# A helical minibinder against a Rhodobacterales response regulator receiver protein

The starting design, a 76-residue minibinder, laid two helices against a largely helical surface of its target, a response regulator receiver protein from Rhodobacterales. All structures and binding outcomes described here were computed, not measured.

Target sequence: METRNMRVLVVEDDYFIADQLVREICELGDEPIGPFASVGDALPVIDRAEVAILDIKLGDETSFPIADRLMMTHTPFLFLTGYDSQLVPHRFYETDIYIKPSRAEPMLKALRALHHPPQDSPAAPRVPGADGTETIEDLVMEMLRRARHVMPDNASAERLVERVLKVALQKVDQGADEQDLKNWLRQLFAYEFRNRISHLH

Starting binder: MKELLRKIYEAYRLMRELGFEDFEEALSLFFEVFKRRRRAGLDGDFEEIFEEFLEEAGKRNPRKRKYVEKFRKIQR

Predicted starting complex, target first:
Amino acid sequence: METRNMRVLVVEDDYFIADQLVREICELGDEPIGPFASVGDALPVIDRAEVAILDIKLGDETSFPIADRLMMTHTPFLFLTGYDSQLVPHRFYETDIYIKPSRAEPMLKALRALHHPPQDSPAAPRVPGADGTETIEDLVMEMLRRARHVMPDNASAERLVERVLKVALQKVDQGADEQDLKNWLRQLFAYEFRNRISHLH
Amino acid sequence: MKELLRKIYEAYRLMRELGFEDFEEALSLFFEVFKRRRRAGLDGDFEEIFEEFLEEAGKRNPRKRKYVEKFRKIQR
Repeated sequence: METRNMRVLVVEDDYFIADQLVREICELGDEPIGPFASVGDALPVIDRAEVAILDIKLGDETSFPIADRLMMTHTPFLFLTGYDSQLVPHRFYETDIYIKPSRAEPMLKALRALHHPPQDSPAAPRVPGADGTETIEDLVMEMLRRARHVMPDNASAERLVERVLKVALQKVDQGADEQDLKNWLRQLFAYEFRNRISHLH
Repeated sequence: MKELLRKIYEAYRLMRELGFEDFEEALSLFFEVFKRRRRAGLDGDFEEIFEEFLEEAGKRNPRKRKYVEKFRKIQR
């Protein structure tokens, strides 16, 4: 089945590896963007990318800022790493990692599946938010991040989130469905933020 | 959804009881372990999942190895 070509961001500082990836991407009918050897060169054009292949280590820096931006825009990506494994922050826990040397074809197949996910994929790992649906896990992480911004310290933020989770579980025990819970969580956090500001008067 | 929310709440409570200092990092790892087990078709009870999370935390940061020991004492 012919699929439309993908604009593939390539961030890799090894010229030979980058050149080979770009050649293979073109041979497979997709469009390479780059290659770029640094975060600073890739970020200005990142919005052109539909998918990305990211080397983790780029000289003295990592590609994690690029990966963070791609997560925010729901752009599928994967990591490519050398033999001497690089620690990957936990926030990228669902991201595929390929070991150099790797051919572009299997990486592009994985990215194409994420870009056009199968309708009945029951347990496929996904880039968070790629299909536009937030999970309860995503909401809990977002609530903790928001609480840390508005509360005076991490401990108070953590206690606030614990209170919210306890009430959420009570509502589910009383019959709330998933959509009702998600809406309530968003409203409750907004209410707590407004109430917090009022008390600071 | 109820079972998942219960596991999240229990993990959160235990992280506080055990004295975790960085809940964002801890929760992220807990979710990683949980999703990894789900992907592999392993649906253990909460205690199995949480213990695996603690073991992974200790592997990544030796200062967190104390939490596995603390957890095992709570279960006795």

Every residue cited above position 130 belongs to the target, and the others belong to the binder. Binder helix 1 followed the target's surface from V172 past L165 to E158, while helix 2 lay along E137, M141 and R148. Each candidate was built from the best design so far, the incumbent, and compared with it.

## The central contact surface

The first candidate combined F23->Y and F31->N. F23 had rested against E158, and F31 against E137 and M141. With these mutations, predicted affinity fell sharply. No reliable pose emerged, so contacts could not explain the loss, although replacing F31 with a small amide plausibly removed nonpolar cover from M141.

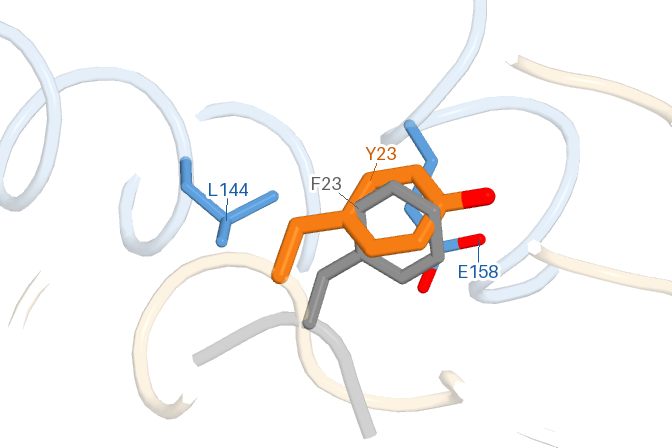
F23->Y overlaid on the earlier pose beside L144 and E158, with the old side chain gray, the new one orange and target residues blue. In every panel, a dashed line is a polar contact in that particular model; the discussion ignores those that don't recur across predictions.

Next came L4->I and I8->K. L4 had grazed E137, while I8 lay against V140 and L165. The model reported greatly impaired binding. The binder again lacked a dependable placement, perhaps because lysine brought a charge into a hydrophobic patch.

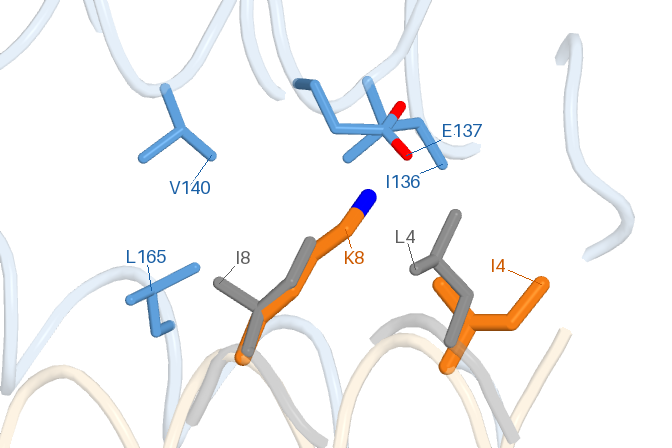
I8->K and L4->I with target residues I136, E137, V140 and L165.

I8->A shortened that same side chain, accompanied by L29->M at a position with no persistent target contact. The predicted verdict on binding was steady, and the incumbent stayed. A8 only brushed I136, V140 and L165, suggesting that bulk here was dispensable.

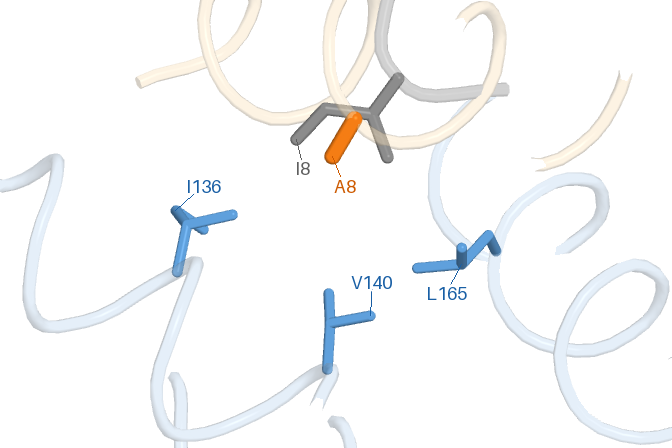
I8->A with target residues I136, V140 and L165.

Y9->D replaced a ring lying against L165 and K166, while R60->M lay away from the interface. With both, the complex was expected to be less stable. D9 scarcely reached L165, K166 and L169; a short carboxylate was probably a poor substitute for a broad surface covering these side chains.

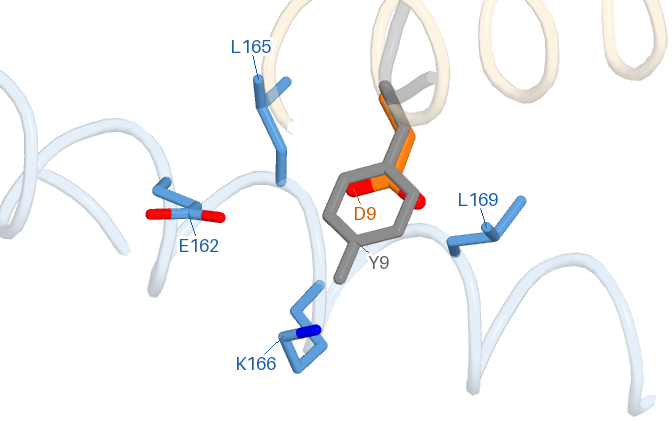
Y9->D with target residues E162, L165, K166 and L169.

I8->V and F31->V trimmed the residues facing V140 and L165, and E137 and M141, respectively. The modelled interface became much weaker. V8 merely grazed V140, and V31 kept E137 but lost M141. Since the even smaller A8 had been tolerated, the missing F31 ring was the likelier cause.

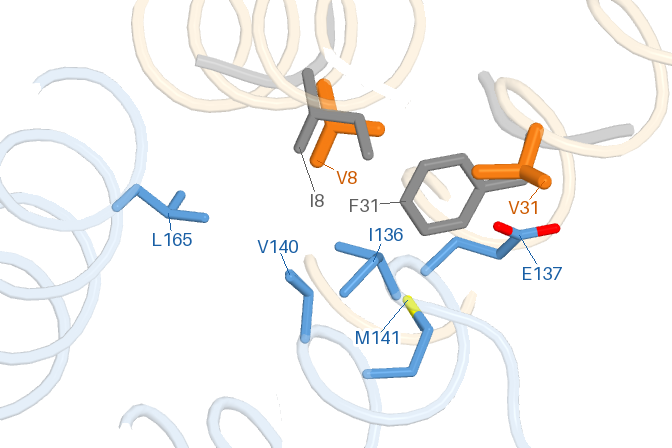
F31->V and I8->V with target residues I136, E137, V140, M141 and L165.

## The polar margins

R16->P was paired with R60->Y. R16 had formed a salt bridge with E162, despite the nearby positive charge of R159; R60 had no lasting contact. Predicted affinity fell. Neither new residue engaged the target, and proline probably cost both the ion pair and some regularity in helix 1.

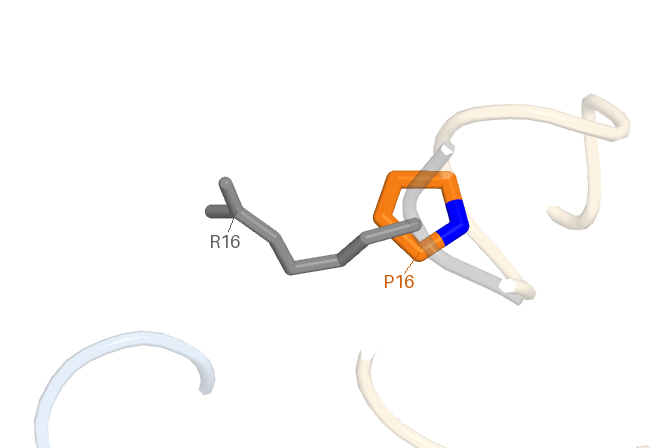
R16->P, with the old binder overlaid on the new pose and no target residue close enough to draw.

K2->M and F23->W altered opposite ends of the site, where K2 touched V172 and paired with D173, and F23 met E158. The model indicated impaired binding. M2 retained V172 but lost the salt bridge, while W23 hydrogen-bonded to E158. That new bond apparently could not offset the lost charge pair or the cost of accommodating a larger ring.

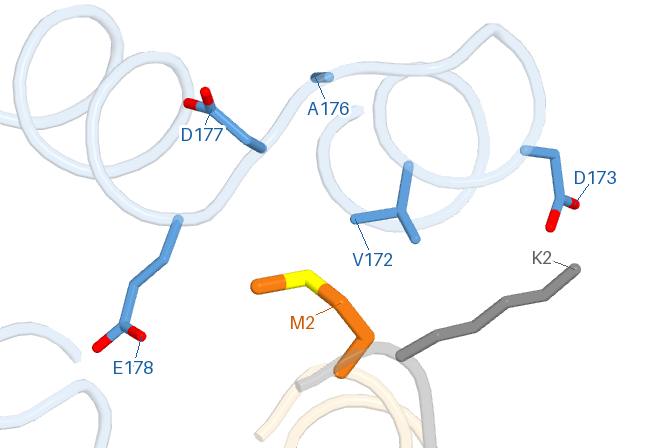
K2->M with target residues V172, D173, A176, D177 and E178.

## The helices flanking I136 to L144

L4->Y and S28->A changed residues that had only skimmed E137 and M141, respectively. The computed verdict was improved binding, and this candidate became the incumbent. Y4 lay against I136 and E137 and hydrogen-bonded to the latter, while A28 settled against M141. Tyrosine seemed suited to this mixed surface, offering both a ring and a hydroxyl, and alanine to the nonpolar methionine, but their contributions were not separated.

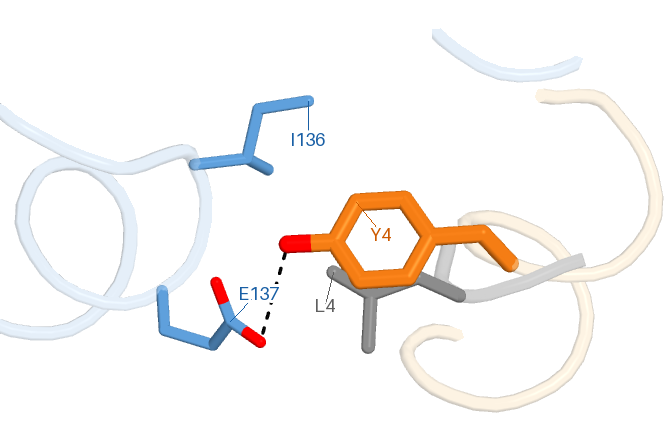
L4->Y with target residues I136 and E137.

K2->R and F23->N followed. In the new incumbent, K2 touched V172 and D173, and F23 touched L144 and E158. The resulting complex was predicted to be less stable. R2 kept only V172; N23 hydrogen-bonded to E158 but lost L144, and the bond from Y12 to the backbone of E158 disappeared. As with tryptophan, a polar contact seemed not to replace the fit of phenylalanine, although position 2 had changed both times.

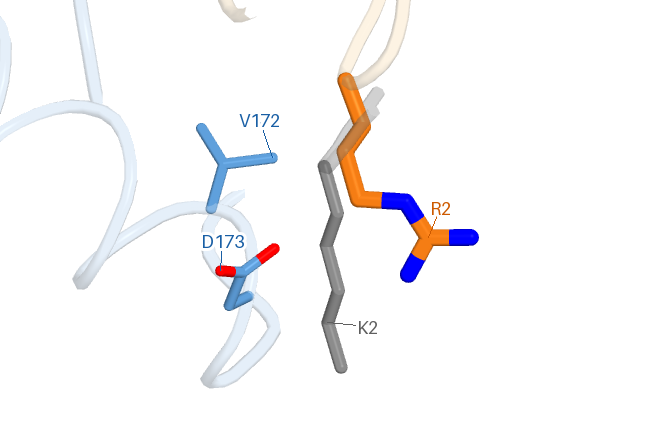
K2->R with target residues V172 and D173.

Y4->G removed the ring that met I136 and E137, while R13->E reversed a charge beside E162. Under these mutations, the modelled interface weakened. G4 made no sustained contact, and E13 placed one carboxylate near another. Lost packing, a more flexible helix and charge repulsion were all plausible causes.

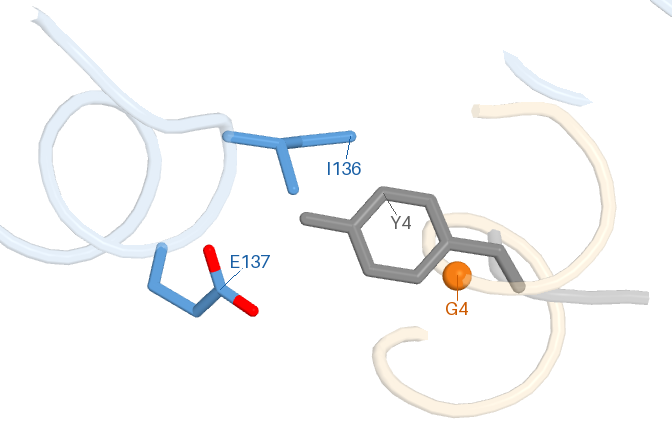
Y4->G with target residues I136 and E137.

## The N-terminus and helix 2

M1->Q and R38->K replaced a methionine lying against I136, V172 and E178 and an arginine paired with E137. Affinity was predicted to fall. Both new residues lost steady contact with the target. Glutamine was probably too polar for this largely hydrophobic recess, and lysine may have lacked the reach of arginine.

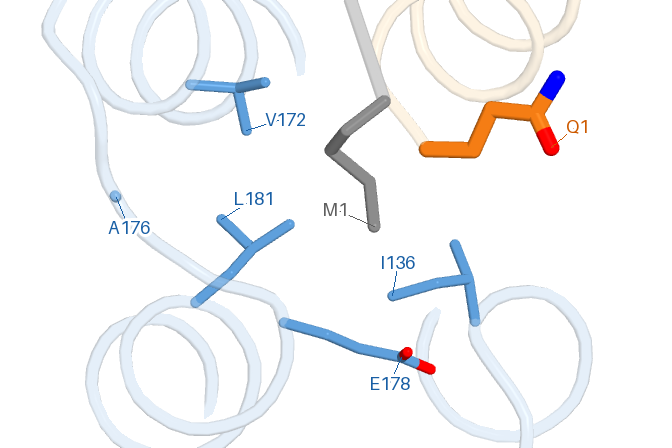
M1->Q with target residues I136, V172, A176, E178 and L181.

L27->F and K35->I came next. L27 had contacted M141, while K35 touched E137 and formed a salt bridge with D138. The computed result was impaired binding. F27 met L144 instead of M141, and I35 kept E137 without the bridge. Y4 and I8 also lost contacts, suggesting that the larger ring may have shifted the binder.

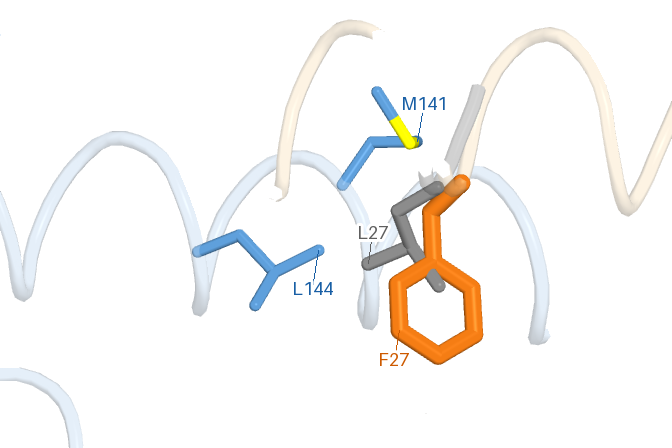
L27->F with target residues M141 and L144, the old binder overlaid on the new pose.

M1->Y and K35->F put rings in place of the methionine beside I136, V172 and E178 and the lysine beside E137 and D138. Predicted binding was much worse. Y1 touched E178 and L181 but not I136 or V172, and F35 retained only E137. E24 and A28 lost contacts too, so rigid bulk may have disturbed the seating of helix 2.

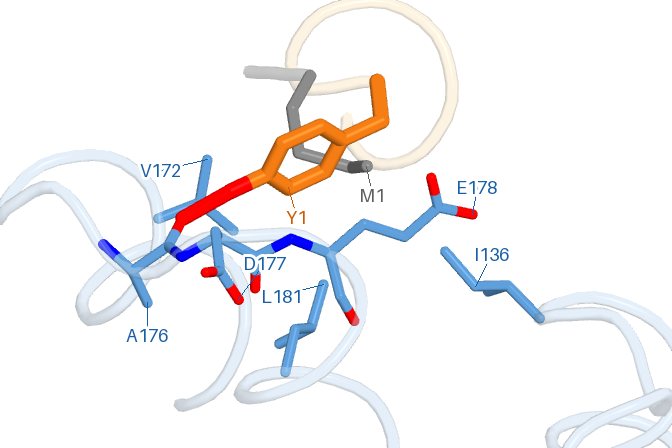
M1->Y with target residues I136, V172, A176, D177, E178 and L181.

M15->I changed a residue with no regular target contact, and F34->R one that just reached E137. The complex was expected to be more stable, and this candidate became the incumbent. I15 remained out of contact and R34 still only grazed E137, so their direct contacts did not explain the gain. Elsewhere, M1 gained L181, I8 gained I136 and Y12 gained V140, while other contacts lapsed. Subtle repacking or attraction to the acidic surface may have helped.

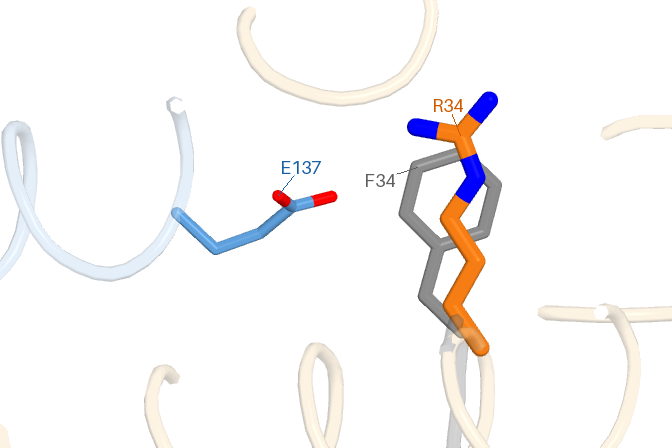
F34->R with target residue E137.

K35->M and K64->Y replaced lysines that had no stable target contact in this incumbent. The interface was predicted to weaken. M35 brushed T135, Y64 stayed out of contact, and M1 exchanged L181 for V172 while R6 lost L169. The contacts offered no clear cause, although the loss of positive charge may have mattered.

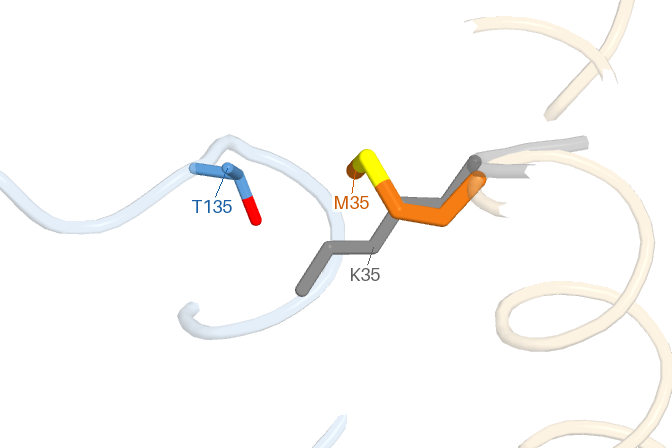
K35->M with target residue T135.

## The complete interface

The best design overall carried L4->Y, M15->I, S28->A and F34->R. Its predicted binding was far better than that of the starting design, with a confidently modelled interface.

Final binder: MKEYLRKIYEAYRLIRELGFEDFEEALALFFEVRKRRRRAGLDGDFEEIFEEFLEEAGKRNPRKRKYVEKFRKIQR

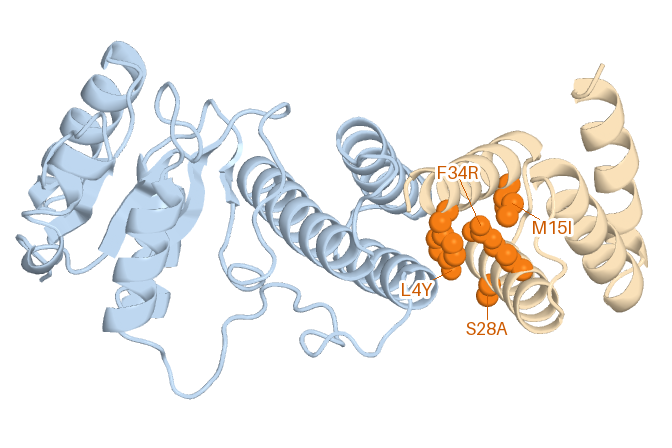
The whole final complex, with the target pale blue, the binder pale orange and side chains that differ from the start as orange spheres.

Because mutations came in pairs, preferences at single positions remained inferences. The predictions favored a helix 1 with flexible, nonpolar M1 near L181, tyrosine at position 4 against I136 and E137, and Y9 across L165, K166 and L169. L5 and Y12, never varied, completed this face. Position 8 accepted isoleucine or alanine. On helix 2, the predictions favored phenylalanine at 23 beside L144 and E158, with L27 and F31 covering M141.

Around this core, they favored complementary charges: R16 toward E158 and E162, the unvaried E24 toward R145 and R148, and basic K2, K35 and R38 near the target's acidic edges. Predicted binding suffered in candidates that put charge at positions 8 or 9, an acid beside E162, proline or glycine in helix 1, a smaller residue at 31, or rings at 1, 27 or 35.